How does a small protein grip a sheet of greasy side chains bordered by charged ones? It has to cover the hydrophobic surface without stranding a charge away from water. That was the problem posed by this site on proteasome assembly chaperone 3, from the bird group Neognathae.

The target sequence was: MAASPIVPSKRREEAVRGVRTEVVCTAFSNSILVVVTQYGKMGTLVYVDPDTVGDNIGRPSLSTKVLLGKDEPLVHVCAKNLVAFVSQEAGNKPVLLAMALKDKTMEGIQALREVIRSCQVW

The starting minibinder, of 87 residues, was: QFLNMNFSNISEEAADALHKFFFGQPEEWTKEEKKLVKEYKKEFKKAGKDKKKRQKVFKKFLKKMLKLAKKYGAPFSPEAEKLIKEQ

Predicted complex (target, then binder):
């Protein structure tokens, strides 16, 4: 570490299944910020918390809380599918997910996961 | 929760991504949105290396962005409502 640490951040912009997509991942000391935008203003802001079940010896459940946007089941499913691996790999860190998605199909979400992985900073 | 996140060292890239998340593509931003982004960048740069000032600046602008989201009719969690009302 030759210089003062700058918060690691990576950005990718590409067409995902025909939709212009931008992903930026940023690793803070105790959390990860993931921003995924495809369309529109004021998408969905979700806090993904890995610390919901303290006594589970297997894989503890992630909780999701919608901070901005409609709180509906699909949002929680999308959020978990997009960033559960991020939280796990970062050492059980919470993830703040800002997503403005056009394509919420399973295939679209899987493709977005690949872009998020290409922005790995954890 | 997310209000306790430390944003003092947020990169310009990450902040720009959040601005695009809230306001869409820059060519479509309203005058108010453009002004907010300009003010954020000016104040964040002015805070220099002072981590407490940087965090304060970021939280201030996060609140302003959330207030605009409320004007646009976005639904909010109780935690987000508290953040908007504290200023």
């Amino acid at each position: 570490m030759a210089a003062s640490p700058i918060v690691p951040s990576k950005r990718r912009e590409e067409a995902v299944r025909g939709v212009r997509t931008e992903v930026v991942c940023t690793a803070f000391s105790n959390s990860i910020l993931v921003v995924v935008t495809q369309y529109g203003k004021m998408g969905t802001l979700v806090y993904v918390d890995p610390d919901t079940v303290g006594d589970n010896i297997g894989r503890p459940s992630l909780s999701t809380k919608v901070l901005l946007g409609k709180d509906e089941p699909l949002v929680h499913v999308c959020a978990k599918n997009l960033v559960a691996f991020v939280s796990q790999e970062a050492g059980n860190k919470p993830v703040l997910l800002a997503m403005a998605l056009k394509d919420k199909t399973m295939e679209g979400i899987q493709a977005l996961r690949e872009v998020i992985r290409s922005c790995q900073v954890w | 929760q997310f209000l306790n996140m430390n944003f003092s060292n947020i990169s310009e890239e990450a902040a720009d991504a959040l601005h695009k998340f809230f306001f869409g593509q820059p060519e479509e931003w309203t005058k108010e949105e453009k002004k907010l982004v300009k003010e954020y960048k000016k104040e964040f740069k002015k805070a220099g290396k002072d981590k407490k000032k940087r965090q304060k600046v970021f939280k201030k602008f996060l609140k302003k962005m959330l207030k605009l989201a409320k004007k646009y009719g976005a639904p909010f969690s109780p935690e987000a409502e508290k953040l908007i009302k504290e200023q």

In the starting model, the binder's first helix lay across the target's strands, with loops and further helices reaching around it. Every structure and binding effect here was computed, and none was tested experimentally. Each variant was made from the best design so far, which I'll call the incumbent.

## Variant 1: N6D

We began with N6D, in a binder loop where the asparagine only grazed target F28. With this change, predicted binding appeared enhanced, and the variant became the incumbent.

The aspartate still only grazed F28. Elsewhere, binder E13 settled against target R11, and binder F23 left target M42. These contacts offered no clear explanation for the gain.

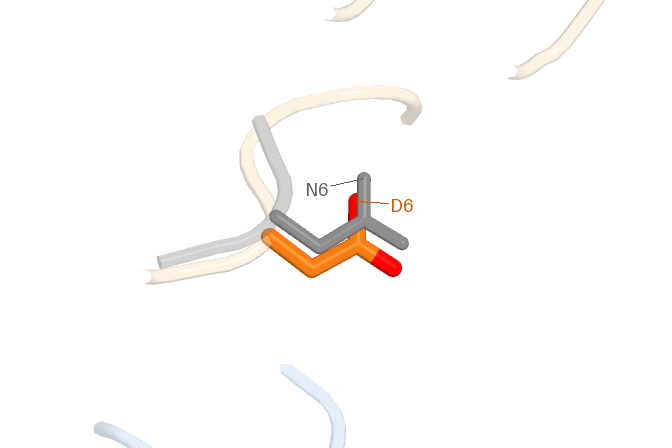
The binder's N6D change, old side chain gray and new orange; target residues, blue in other close-ups, are too distant to appear. In every panel, a dashed line is a polar contact in that particular model; the discussion ignores those that don't recur across predictions.

## Variant 2: N9S and F21L

Binder N9 had hydrogen-bonded to the target backbone at P5 and V7, while binder F21 sat among target G43, T44, L45, L68, A98 and M99. Together, N9S and F21L probably left the binder holding far less tightly, according to the prediction.

The serine rested against V7. The leucine stayed in the pocket but lost T44, L45 and L68. It may have filled the space less well than a ring, although the loop change could also have contributed.

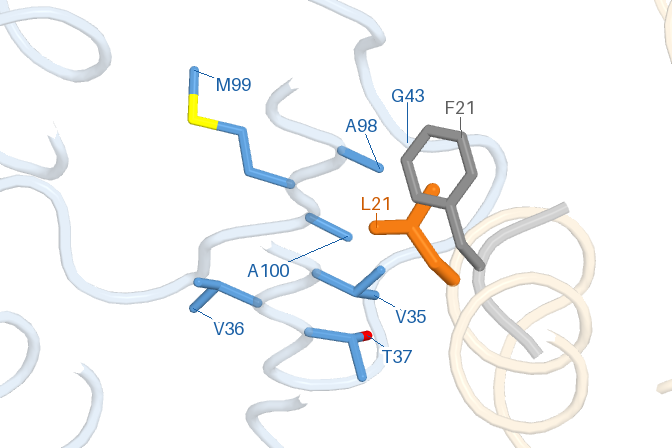
F21L among target V35, T37, G43, A98, M99 and A100.

## Variant 3: E28G and A69W

E28G altered a binder loop residue at the fringe of target K41, and A69W enlarged a third-helix alanine tucked against target M42 and L68. In the model, this variant seemed to bind much less strongly than the incumbent.

No reliable arrangement of the complex emerged. Tryptophan may have been too large for the alanine's space, but the lost charge and added flexibility of glycine were suspects too.

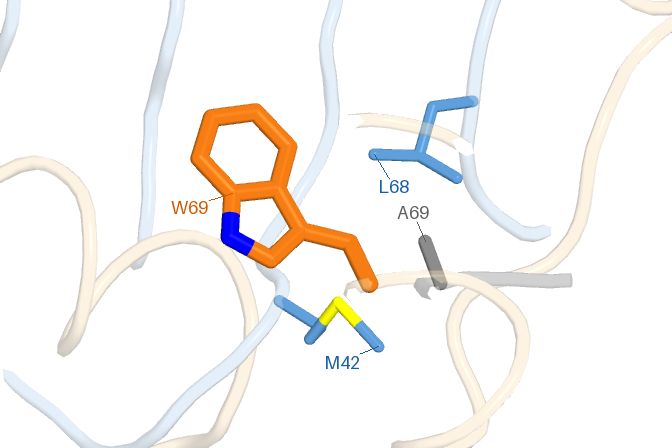
A69W overlaid on the incumbent's pose, beside target M42 and L68.

## Variant 4: Q1S and E13D

Next came Q1S, where the binder's first residue brushed target Y47, and E13D, where its first helix leaned on target R11. The predicted consequence for complex formation was a gain, and both changes were carried forward.

S1 made a backbone hydrogen bond to Y47, D13 stayed against R11, and binder A74 picked up target M42. Either the new bond or the shorter acid beside the arginine could have helped.

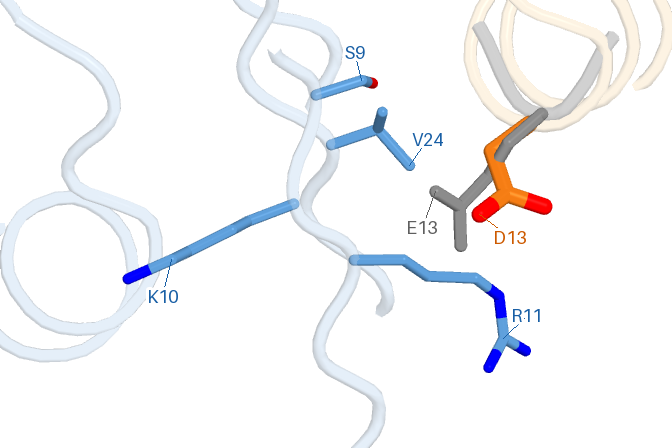
E13D with target S9, K10, R11 and V24.

## Variant 5: P75H and E79Y

Binder P75 lay against target G69, sharing a backbone hydrogen bond, and binder E79 formed a salt bridge with target K65. P75H and E79Y left the modelled hold much looser than the incumbent's.

The histidine kept the backbone bond and reached target K70, while the tyrosine lay against target K65 and L67. The added packing apparently could not repay the loss of the salt bridge, the proline's rigidity, or both.

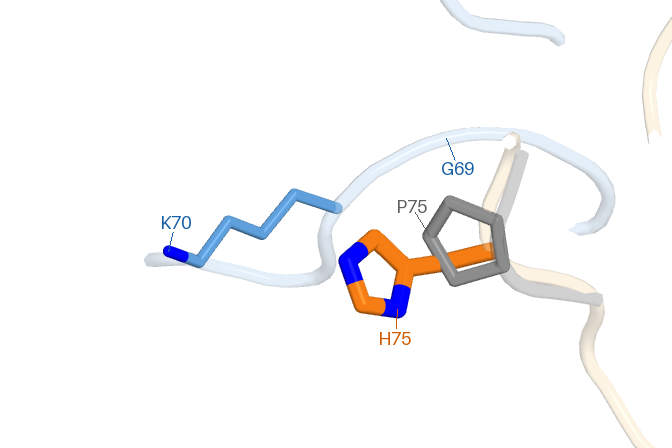
P75H next to target G69 and K70.

## Variant 6: E33Y

E33Y replaced a glutamate in the binder's second helix that was salt-bridged to target K41. Relative to the incumbent, it made the computed interaction far weaker.

The binder could no longer be placed with confidence. Because this change came alone, it suggested that the charge pair mattered, or that an aromatic ring fitted poorly here.

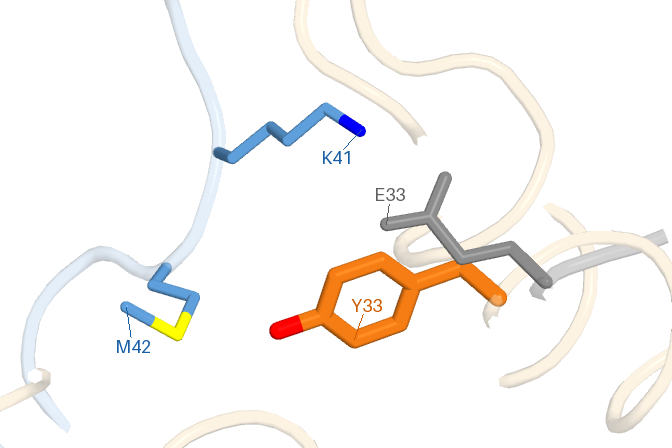
E33Y superimposed on the incumbent's pose, near target K41 and M42.

## Variant 7: Y72L and P75I

Binder Y72, on the third helix, covered target M42, and binder P75 adjoined target G69. In the presence of Y72L and P75I, predicted binding appeared greatly diminished.

The leucine found no lasting contact, although binder F23 returned to M42. The isoleucine preserved the backbone bond and added target K70. Losing the tyrosine's packing was a plausible cost, as was a more flexible loop.

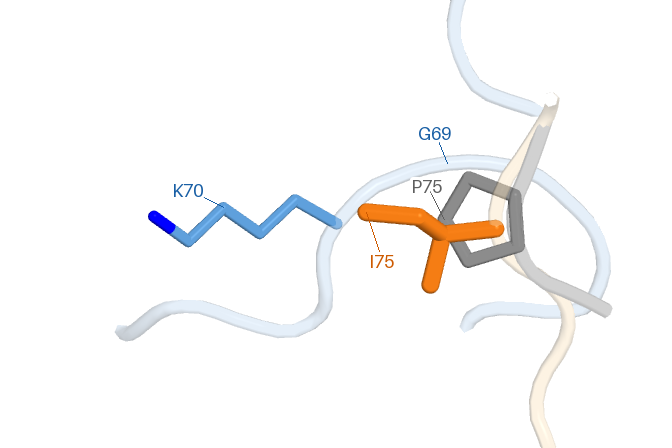
P75I alongside target G69 and K70.

## Variant 8: A17W and F21Y

A17W and F21Y both enlarged residues on the binder's first helix, where the alanine faced target V24 and V35 and the phenylalanine filled the pocket by target L45 and A98. The pair was predicted to leave the binder attached far less tightly.

The model gave no dependable placement. Tryptophan may have pushed the helix off the sheet, or the tyrosine's hydroxyl may have been unwelcome in a greasy pocket.

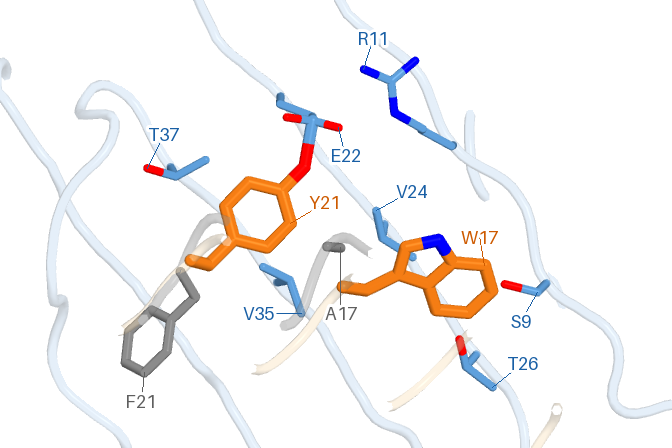
A17W and F21Y, with target residues including E22, V24, T26, V35 and T37.

## Variant 9: T30F

T30F changed a binder loop threonine that had only a glancing contact with target K41. This variant seemed, by computation, to bind much less strongly than the incumbent.

Its position on the target was uncertain, so contacts could not explain the drop. Threonine often caps the start of a helix, and the change may have disturbed the binder's own structure.

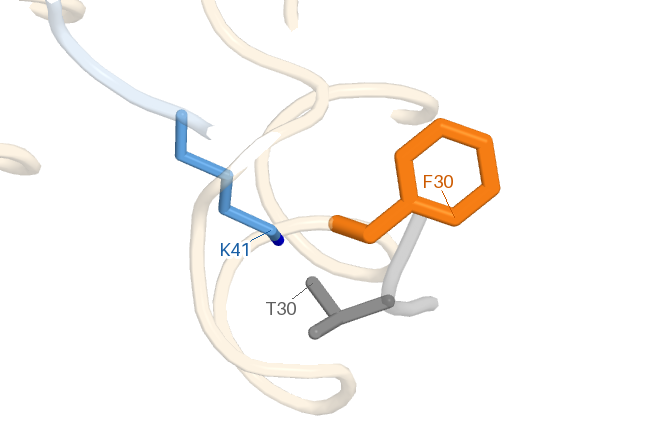
T30F laid over the incumbent's pose, with target K41.

## Variant 10: A14Y and P75K

A14Y put a ring where the binder's first helix lightly touched target S9, V24, T26 and L33, and P75K replaced the proline beside target G69. For complex formation, the computed result was a large loss.

The tyrosine pressed against target V24, L33 and V35, but binder F7 lost target F28. The lysine retained only the backbone bond to G69. Crowding under the helix or a slackened loop could have been responsible.

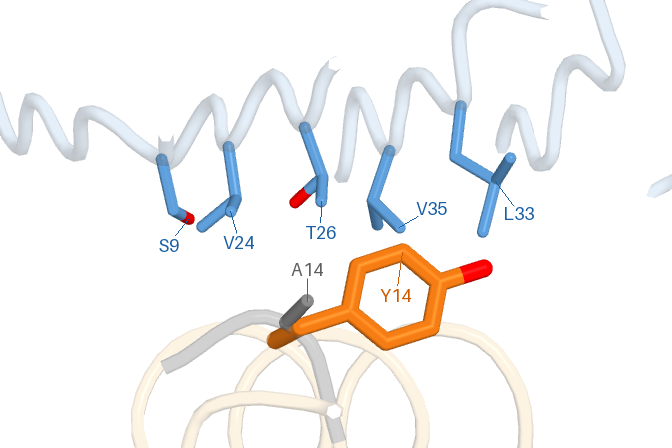
A14Y facing target S9, V24, T26, L33 and V35.

## Variant 11: A69L and P75K

Here A69L enlarged the binder alanine touching target M42, and P75K again replaced the proline at target G69. They left the predicted grip far looser than the incumbent's.

The binder shifted, putting L69 near target F28 and K75 against target P5, I6 and V7. As with tryptophan, extra bulk at position 69 may have spoiled the original fit, though neither change was tried alone.

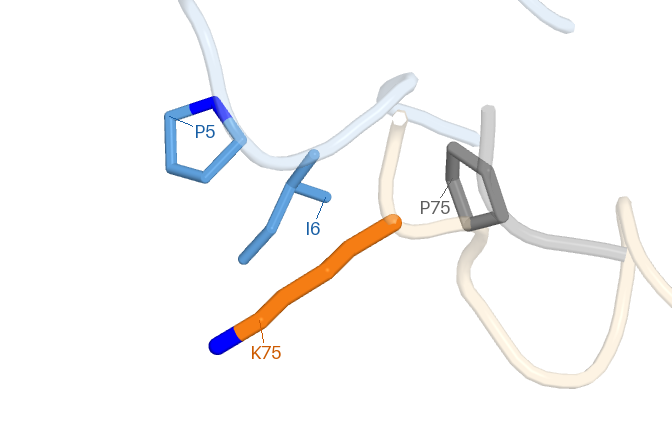
P75K by target P5 and I6, with the old binder laid onto the variant's pose.

## Variant 12: D6A and E33D

D6A removed the binder acid that skimmed target F28, and E33D shortened the one paired with target K41. Compared with the incumbent, the expected interaction became much weaker.

No trustworthy complex was obtained. Aspartate may have been too short to reach K41, but the variant also gave up the previously favorable D6, so the blame could not be assigned.

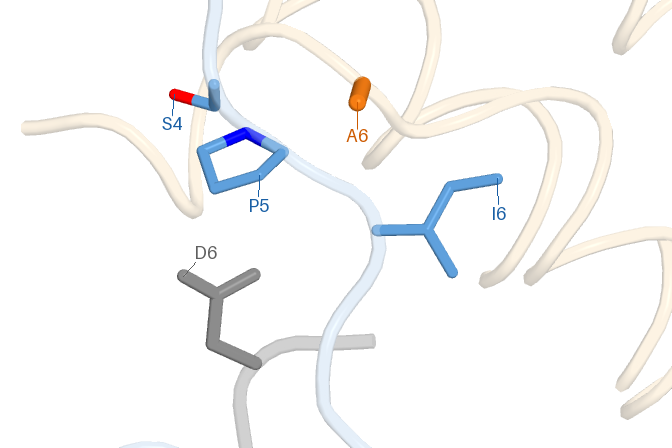
D6A overlaid on the incumbent's pose, near target S4, P5 and I6.

## Variant 13: E33W

E33W exchanged the binder's salt-bridge partner for target K41 for a tryptophan. With it, modelled binding appeared sharply diminished.

The binder's placement was again unreliable. Tyrosine, aspartate and tryptophan were all consistent with one inference, that this position needed both the charge and the reach of glutamate.

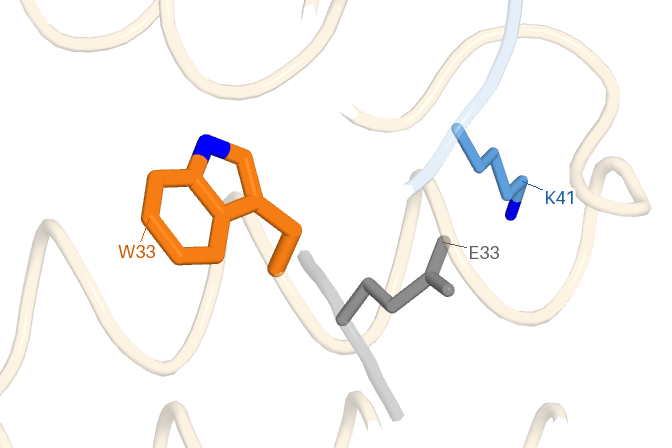
E33W superimposed on the incumbent's pose, beside target K41.

## Variant 14: E28F

E28F changed only the binder loop glutamate on the outskirts of target K41. By prediction, it probably left the binder holding much less tightly.

The phenylalanine scarcely met K41 either, and binder A74 lost target M42, which seemed little to explain so large a drop. Both glycine and phenylalanine removed a negative charge here, so longer-range attraction may have mattered.

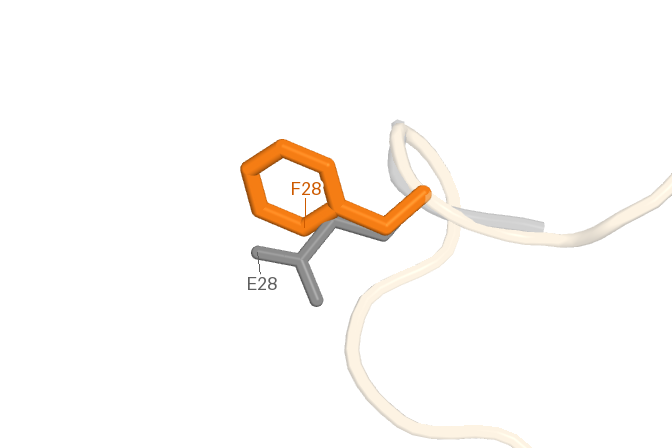
The binder's E28F change, with no target residue near enough to be drawn.

## Variant 15: F2M and F21L

F2M and F21L removed two binder rings, one resting on target L67 and L96, the other in the pocket by target L45 and A98. The variant seemed to bind far less strongly than the incumbent in the calculation.

It yielded no convincing docked structure. Both variants carrying F21L had now fared badly, which pointed toward a need for that ring without isolating it.

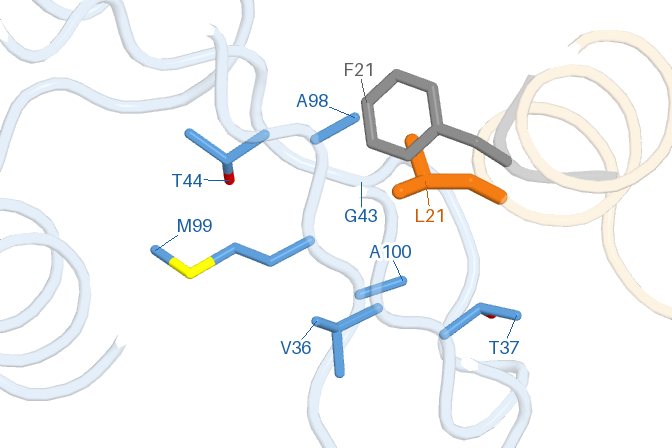
F21L amid target T37, G43, T44, A98, M99 and A100.

## Variant 16: Q25D and F76V

Q25D changed a binder loop residue with no stable target contact, and F76V shrank one that lay on target L68. The predicted effect on complex formation was a gain, and both changes were kept.

D25 formed a salt bridge with target R20. V76 made only slight contact, but binder L66 and A80 closed onto target L68 and L67, respectively. The new charge pair, the repacking, or both could have accounted for the improvement.

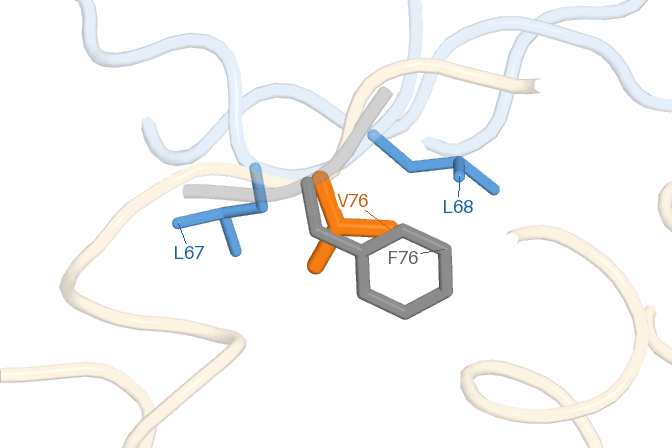
F76V beside target L67 and L68.

## What the target wanted

The best design overall was variant 16, carrying Q1S, N6D, E13D, Q25D and F76V. It had a confidently modelled interface and was predicted to bind far better than the start.

Its sequence was: SFLNMDFSNISEDAADALHKFFFGDPEEWTKEEKKLVKEYKKEFKKAGKDKKKRQKVFKKFLKKMLKLAKKYGAPVSPEAEKLIKEQ

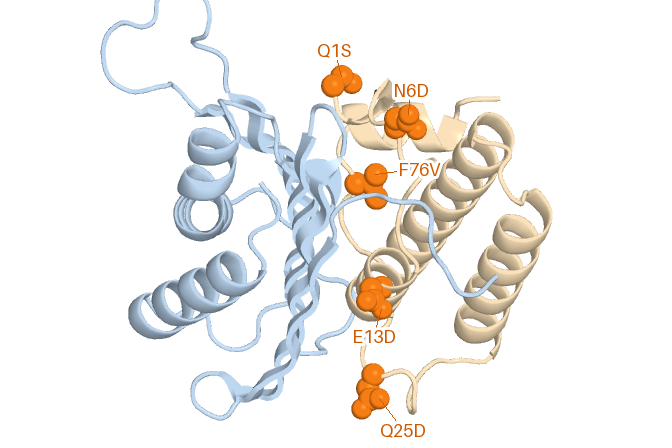
The whole final complex, target pale blue and binder pale orange, with side chains that differ from the start as orange spheres.

At the centre, the predictions favored a first helix lying close to the sheet, with small residues at binder positions 14 and 17 and phenylalanine at 21 in the hydrophobic pocket. Around it, they favored keeping binder F2 against target Y47 and L67, a small A69 and aromatic Y72 on target M42, and P75 in the loop that paired with the target backbone. Most of that evidence came from paired changes. A large ring at binder position 76 was dispensable, at least alongside Q25D.

At the rim, they favored binder acids facing target bases: D13 by R11, D25 with R20, E33 with K41, and E79 with K65. Single changes also supported binder D6, E28 and T30, despite their slight contact with the target.

The things to avoid, on these predictions, were aromatic residues at binder positions 28, 30 and 33 and, less certainly, added bulk where an alanine already faced the target, or the loss of the proline at 75.